# A Nanobody Against a YolD-like Protein

A phenylalanine in a helix is the most distinctive residue of this site on a YolD-like family protein from a Bacillota bacterium. It belongs to a hydrophobic patch bordered by charged and polar side chains. Every structure and outcome described here was predicted by a model, without any experimental check.

Target sequence: MRERGMLKWAPYKSLEQQADYLARMEYERNKIPRPRMSEDKAEEINEILSNYKGETIIAKYWHDGYIYTIHGKIKEISSIYKYIKIEEIEIPFAKLTNLDYEN

Starting nanobody: QVQLQESGGGLVQAGGSLRLSCAVSGITISPYIMYWYRQAPGKQRELVAIIYRRTTTYYADSAKGRFTISRDNTKNTVYLQMDNLKPEDTAVYYCNAGRIIVEYWGQGTQVTVSS

Backbone model:
């Protein structure tokens, strides 16, 4: 938890600025490193991508400390640039953490 | 365990040639797309060339017409023939095997081109 008690002893930003600062600290503190992927999970994801026939996918990916989920059809799989594209989001292969079919 | 071992780097005069090899153990390369990357000091790693599972290739603009990637699946080895070398080709060259999200990297081999 961050320090609110410091308000009395230091030059201070407005309460709005202090709340923004505290929110940013919490955002940074909650970041996780990119998860390692087991060999089995990597092969599962590879099977979905290798056999892709236009199904709707639930993709999870890591970006800047957080895991995000996106739903959609894969518009592009690029072996040159090593990403998949779902909706307007390009997800690098290295940042993928899971793929599932939506059902 | 999977290992990609690059070799064939070294010091060469501008205009010269080198042939890099990437010997792979622990997997067979046949279902893999094979890549060469390079990284010069202080620069980001950049793609140089790709050879797909059969014969299709791709070259970065800096490599077109001078470099040739090839593969020999029976020897489990990938090659990069580099001709008409320039000082700006000086870098550590890395081999990479990719099958969509499954990938492996080599440790790199130094290429130094003197003017």
């Amino acid at each position: 938890m961050r320090e609110r008690g410091m308000l009395k002893w230091a030059p201070y930003k407005s309460l709005e600025q202090q709340a923004d600062y505290l929110a940013r600290m919490e955002y940074e503190r909650n970041k996780i490193p990119r998860p390692r992927m087991s060999e089995d999970k990597a092969e599962e994801i590879n099977e979905i991508l290798s056999n892709y026939k236009g199904e709707t996918i639930i993709a999870k990916y890591w970006h800047d400390g957080y895991i995000y989920t996106i739903h959609g059809k894969i518009k592009e799989i690029s072996s040159i640039y090593k990403y998949i594209k779902i909706e307007e989001i390009e997800i690098p292969f290295a940042k993928l953490t899971n793929l599932d079919y939506e059902n | 365990q999977v290992q990609l071992q690059e070799s064939g780097g070294g010091l060469v005069q501008a205009g010269g040639s080198l042939r890099l090899s990437c010997a792979v153990s622990g997997i067979t390369i046949s279902p893999y797309i094979m890549y060469w990357y390079r990284q010069a000091p202080g620069k980001q790693r950049e793609l140089v060339a790709i050879i797909y599972r059969r014969t299709t290739t791709y070259y970065a603009d800096s490599a077109k017409g001078r470099f040739t990637i090839s593969r020999d699946n029976t020897k489990n080895t990938v090659y990069l023939q580099m001709d008409n070398l320039k000082p700006e080709d000086t870098a550590v060259y890395y081999c990479n095997a990719g099958r969509i999200i499954v990938e492996y990297w080599g440790q790199g081999t130094q290429v130094t081109v003197s003017s």

Residues are numbered sequentially along each chain, not by an antibody convention.

At the start, the nanobody's CDR3 lay against the target's Phe93 and the helical stretch from Ala42 to Ser50. CDR1 and CDR2 met the target loop at Ser79 and Ile80, while CDR1 and CDR3 both reached the target's Lys82. Each mutant was made from the current lead, the best design up to that point, and compared with it.

## 1. R99Y+I100G+V102R

The CDR3 mutant R99Y+I100G+V102R was expected to be a far weaker binder and was discarded. In the lead, Arg99 formed a salt bridge with the target's Glu43, Ile100 covered Leu49, Ser50 and Phe93, and Val102 rested on Ala42. The mutant had no reliable pose, and no single mutation could be blamed from this result.

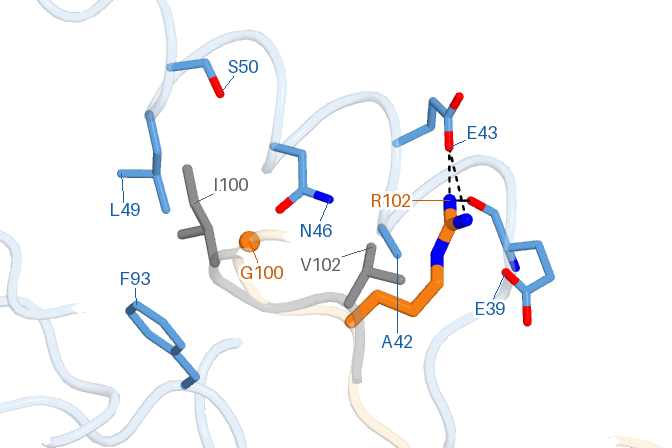
V102R and I100G near the target's Ala42, Leu49 and Phe93, with old side chains gray, new ones orange and target residues blue. In every panel, a dashed line is a polar contact in that particular model; the discussion ignores those that don't recur across predictions.

## 2. V102R

On its own, V102R gave what was expected to be a weaker binder, and it was dropped. The nanobody traded valine's contact with the target's Ala42 for a salt bridge to Glu39, while its Ile101 gained contact with Leu96. An exposed ion pair competes with water and may not have repaid the lost packing.

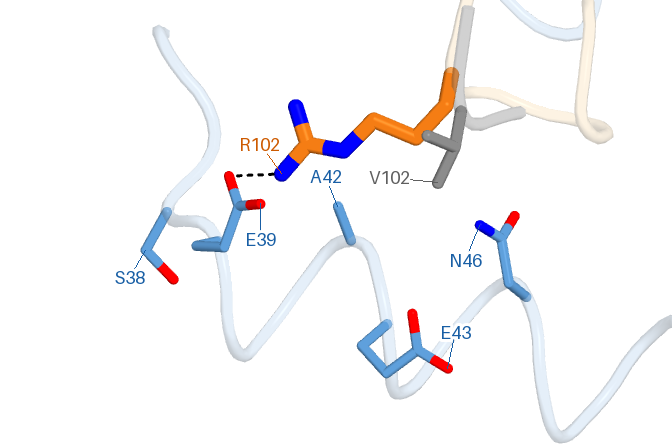
V102R beside the target's Glu39, Ala42 and Glu43.

## 3. R99Y

With R99Y alone, the nanobody was expected to be a much weaker binder, so arginine stayed. Arg99 had paired with the target's Glu43 and made a backbone hydrogen bond to Asn46. No dependable pose emerged for the mutant. Neutral tyrosine cannot form the salt bridge, on which this particular lead may have relied.

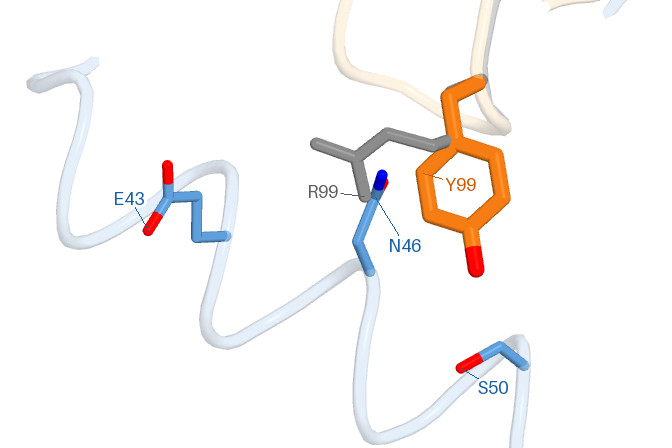
R99Y with the target's Glu43, Asn46 and Ser50.

## 4. N96Y

N96Y, at the base of CDR3, was also expected to make a far weaker binder and was rejected. Asn96 had hydrogen-bonded to the target's Lys82, whereas the mutant could not be placed with confidence. A large ring may not fit where the small amide met the lysine.

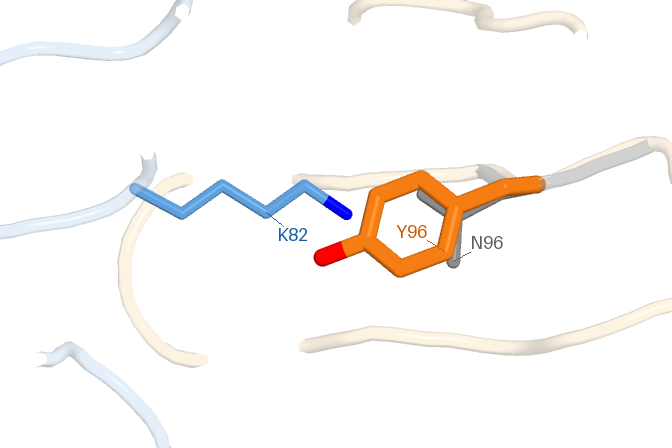
N96Y laid onto the earlier design's pose, beside the target's Lys82.

## 5. I101P

A weaker binder was expected from I101P, which left the lead unchanged. Ile101 of CDR3 had nestled among the target's Met37, Ala42, Ile45 and Phe93, with its backbone hydrogen-bonded to Asn46. The mutant's pose was uncertain. Proline lacks an amide hydrogen and restricts the backbone, and either property could have disturbed this arrangement.

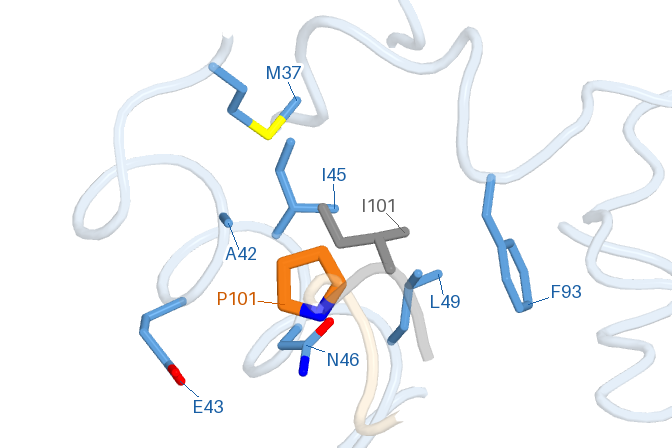
I101P laid onto the earlier design's pose, near the target's Ala42, Ile45, Asn46 and Phe93.

## 6. I101L

The I101L mutant was expected to be a far weaker binder and was set aside. No trustworthy pose replaced isoleucine's fit against the target's Met37, Ala42, Ile45 and Phe93. Leucine is the same size but branches one carbon farther from the backbone, so shape seemed to matter beyond hydrophobicity.

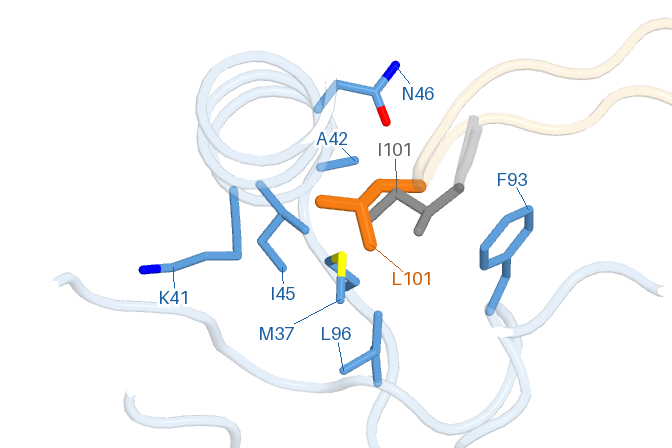
I101L laid onto the earlier design's pose, among the target's Met37, Ile45 and Phe93.

## 7. I50V

I50V, in CDR2, was expected to be a stronger binder and became the current lead. Ile50 had leaned on the target's Ile80, while the shorter valine made no persistent contact. The nanobody's Tyr58, however, gained a hydrogen bond to the target's Tyr81. A small repositioning may account for the benefit.

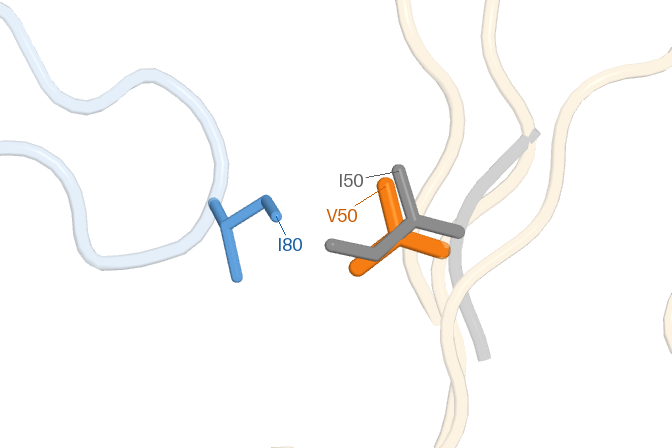
I50V next to the target's Ile80.

## 8. I33L

The CDR1 mutation I33L left predicted binding about the same and was not kept. Leucine sat against the target's Ser79, which isoleucine had only grazed. The nanobody's Tyr35 and Leu47 also picked up contacts with Ile80 and Tyr81, respectively. The contacts did not explain why this extra packing brought no gain.

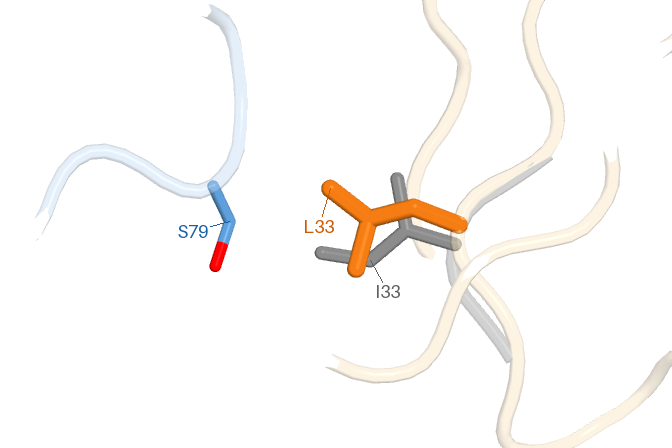
I33L next to the target's Ser79.

## 9. Y35E

Y35E, also in CDR1, was expected to give a much weaker binder, and tyrosine was retained. Tyr35 had hydrogen-bonded to the backbone of the target's Ser79 and lain against Lys82. The mutant found no convincing pose. Although glutamate complements lysine in charge, it probably could not replace the ring's surface or the hydroxyl's reach.

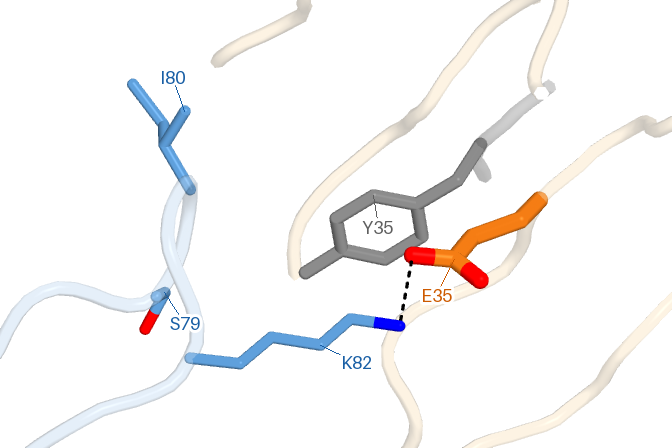
Y35E with the target's Ser79, Ile80 and Lys82.

## 10. I101V

With I101V, a stronger binder was expected, and the mutant took over as the current lead. Valine kept the packing on the target's Ala42, Ile45 and Phe93 and the backbone hydrogen bond to Asn46. It gave up packing on Met37, Asn46 and Leu96, and the neighboring Val102 eased away from Ala42.

Fewer contacts thus went with a better prediction. Valine shares isoleucine's branching at the beta carbon, which leucine and proline lack, and may have preserved the loop's shape while fitting more easily.

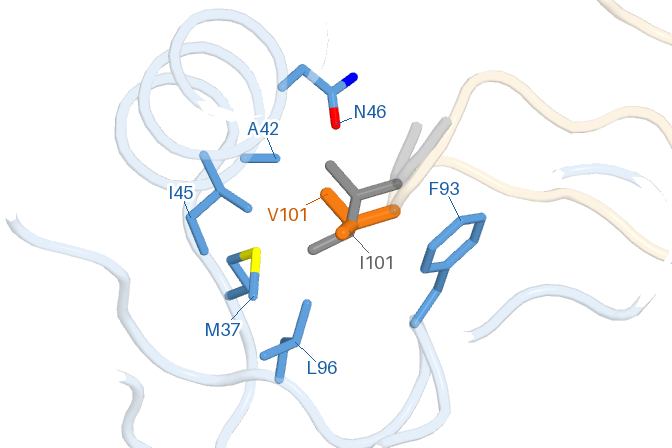
I101V among the target's Ala42, Ile45, Asn46 and Phe93.

## 11. Y58L+N96E+V102I

Combining Y58L in CDR2 with N96E and V102I in CDR3 gave what was expected to be a far weaker binder, and none was carried forward. Leu58 still touched the target's Ile80 but lost tyrosine's hydrogen bond to Tyr81. Glu96 turned the hydrogen bond with Lys82 into a salt bridge, and the framework's Tyr37 also bonded to that lysine. Ile102 pressed on Ala42, Glu43 and Asn46, where valine had made little contact.

These mostly favorable-looking contacts did not explain the decline, and the three effects could not be separated.

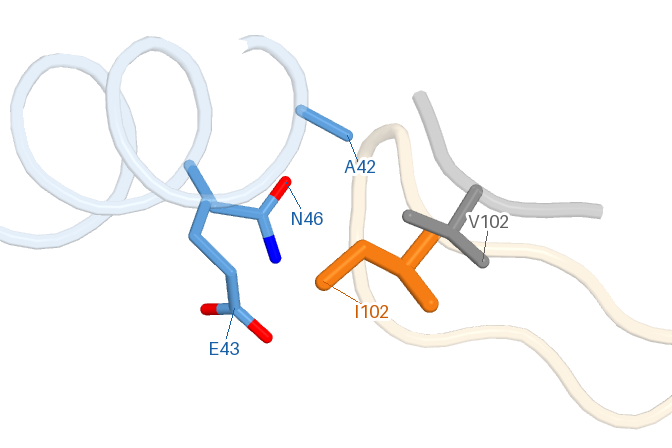
V102I against the target's Ala42, Glu43 and Asn46.

## 12. I100L

The CDR3 mutant I100L was expected to be a stronger binder and replaced the current lead. Leucine kept isoleucine's contacts with the target's Asn46 and Leu49 and exchanged Phe93 for Ser50. Elsewhere, the nanobody's Leu47 met Tyr81 and its Val102 returned to Ala42. Leucine's shape may have let the loop settle better along the helix.

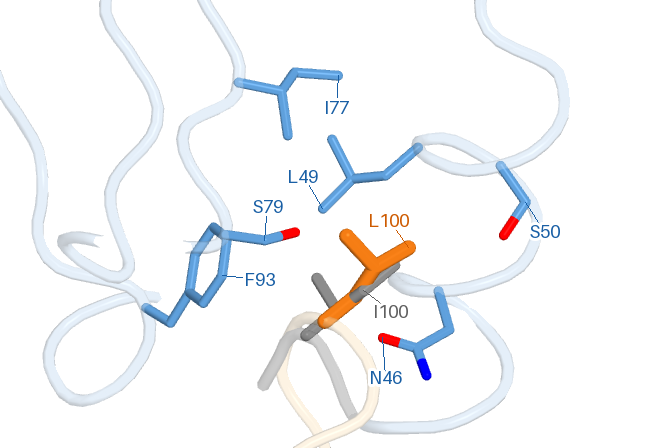
I100L near the target's Asn46, Leu49, Ser50 and Phe93.

## 13. V50I+Y52D+G98A

A stronger binder was expected from V50I+Y52D+G98A, and all three mutations entered the current lead. In CDR2, the restored Ile50 packed against the target's Ile80 and Tyr81, while Asp52, like the tyrosine before it, only brushed Ile80. In CDR3, Ala98 lightly touched Lys82, where glycine had made no lasting contact.

The nanobody's Ile33 now lay on Ser79 and Ile80, and its Tyr35 gained a hydrogen bond to the Ile80 backbone. Its Leu47 contact and Tyr58 hydrogen bond with Tyr81 were lost. The grip on the target loop appeared to have shifted, but no single mutation could be credited.

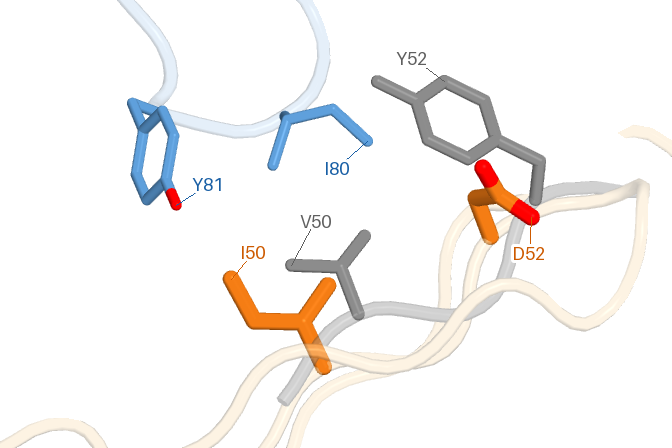
V50I and Y52D beside the target's Ile80 and Tyr81.

## 14. L100S

L100S was expected to be a far weaker binder and was discarded. In this lead, Leu100 spanned the target's Asn46, Ser50, Ser79 and Phe93. Serine reached only Asn46, adding a hydrogen bond to it. Meanwhile, the nanobody's Arg99 and Val101 both lost their backbone hydrogen bonds to Asn46, and Val101 lost a contact with Met37. The hydrophobic side chain probably helped hold the neighboring backbone in place.

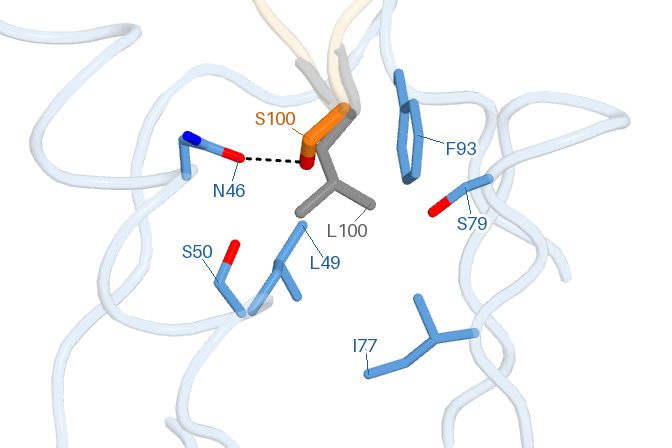
L100S with the target's Asn46, Ser50, Ser79 and Phe93.

## 15. R99T

For R99T, the expectation was a much weaker binder, so the lead stood. Arginine's salt bridge to the target's Glu43 and backbone bond to Asn46 gave way to an unreliable pose. Threonine is uncharged, but also short and beta-branched, so charge need not have been the cause.

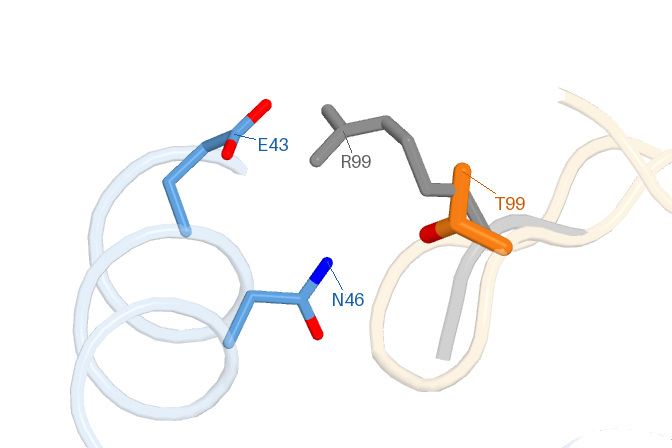
R99T laid onto the earlier design's pose, near the target's Glu43 and Asn46.

## 16. D52V

D52V, in CDR2, was expected to be neither a stronger nor a weaker binder and was not adopted. Valine made firm contact with the target's Ile80, which aspartate had only skimmed. The position seemed to tolerate quite different chemistries.

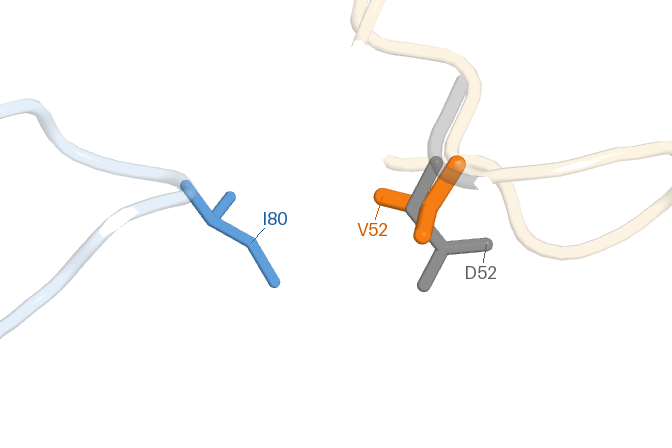
D52V next to the target's Ile80.

## 17. D52T+Y58L+E103D

The D52T+Y58L+E103D mutant was expected to bind about as well as the current lead, which remained in place. In CDR2, Thr52 gained packing on the target's Ile80, Leu58 kept only a light touch there, and Ile50 lost Tyr81. In CDR3, the shorter Asp103 no longer made glutamate's salt bridge with Lys82. Either the lost contacts contributed little, or gains and losses offset each other.

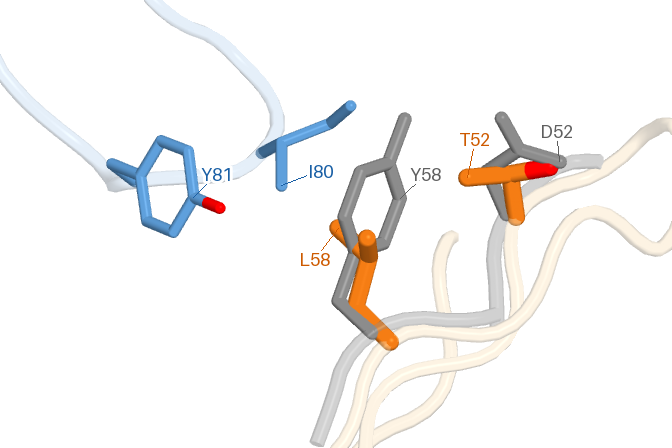
Y58L and D52T near the target's Ile80 and Tyr81.

## 18. R99Y

Made in the current lead, R99Y left predicted binding essentially unchanged and was not kept. Tyr99 lost the salt bridge to the target's Glu43 but preserved the backbone hydrogen bond to Asn46. The nanobody's Leu100 exchanged Ser79 for Leu49, while Val101 lost Met37 and Val102 lost Glu43.

The same mutation had been very costly in the starting design. The intervening changes may have made the interface less dependent on the salt bridge.

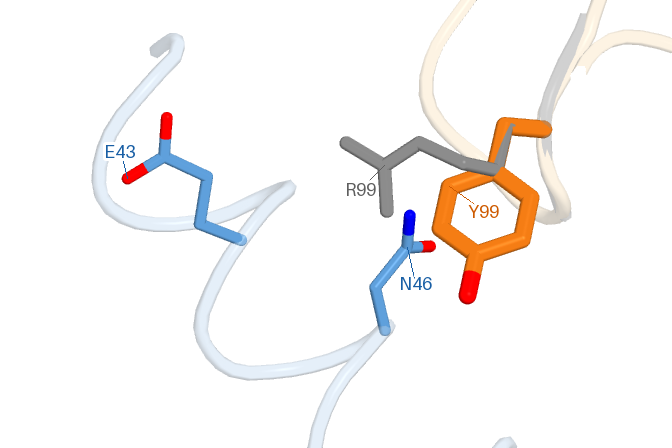
R99Y beside the target's Glu43 and Asn46.

## What the target wants

The best design was mutant 13, which differed from the start by Y52D+G98A+I100L+I101V. It was expected to be a far stronger binder than the starting nanobody, and its interface was predicted with confidence.

Final nanobody: QVQLQESGGGLVQAGGSLRLSCAVSGITISPYIMYWYRQAPGKQRELVAIIDRRTTTYYADSAKGRFTISRDNTKNTVYLQMDNLKPEDTAVYYCNAARLVVEYWGQGTQVTVSS

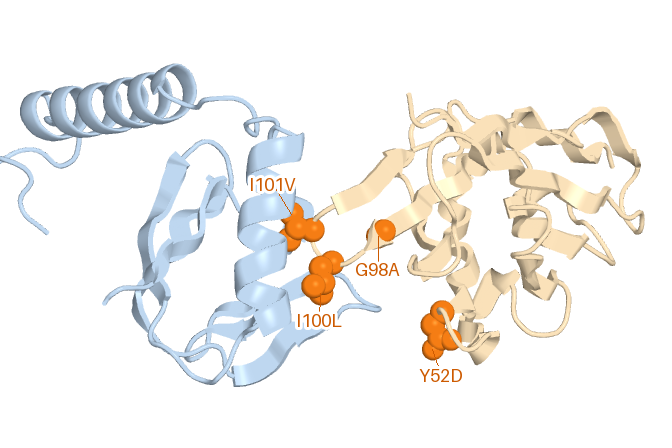
The whole final complex, with the target pale blue, the nanobody pale orange and side chains that differ from the start as orange spheres.

The predictions favored two hydrophobic CDR3 residues of distinct shape near the target's Phe93: leucine at nanobody position 100 and a compact, beta-branched valine at 101. On either side of Leu100, the backbone at 99 and 101 hydrogen-bonded to the target's Asn46. Arginine, facing Glu43, was the safest choice at 99, with tyrosine tolerated only in the improved design. Valine suited 102, beside Ala42.

Around the target's Ser79 to Lys82, the predictions favored keeping the nanobody's Tyr35 for backbone hydrogen bonds and packing, and its small, polar Asn96 for the lysine. Position 52 was permissive, and the preference between isoleucine and valine at 50 was unsettled.

The substitutions to avoid were serine at 100, leucine or proline at 101, threonine at 99, tyrosine at 96, glutamate at 35 and arginine at 102. Added salt bridges did not accompany stronger predicted binding, and the predictions favored a well-matched shape over simply adding contacts.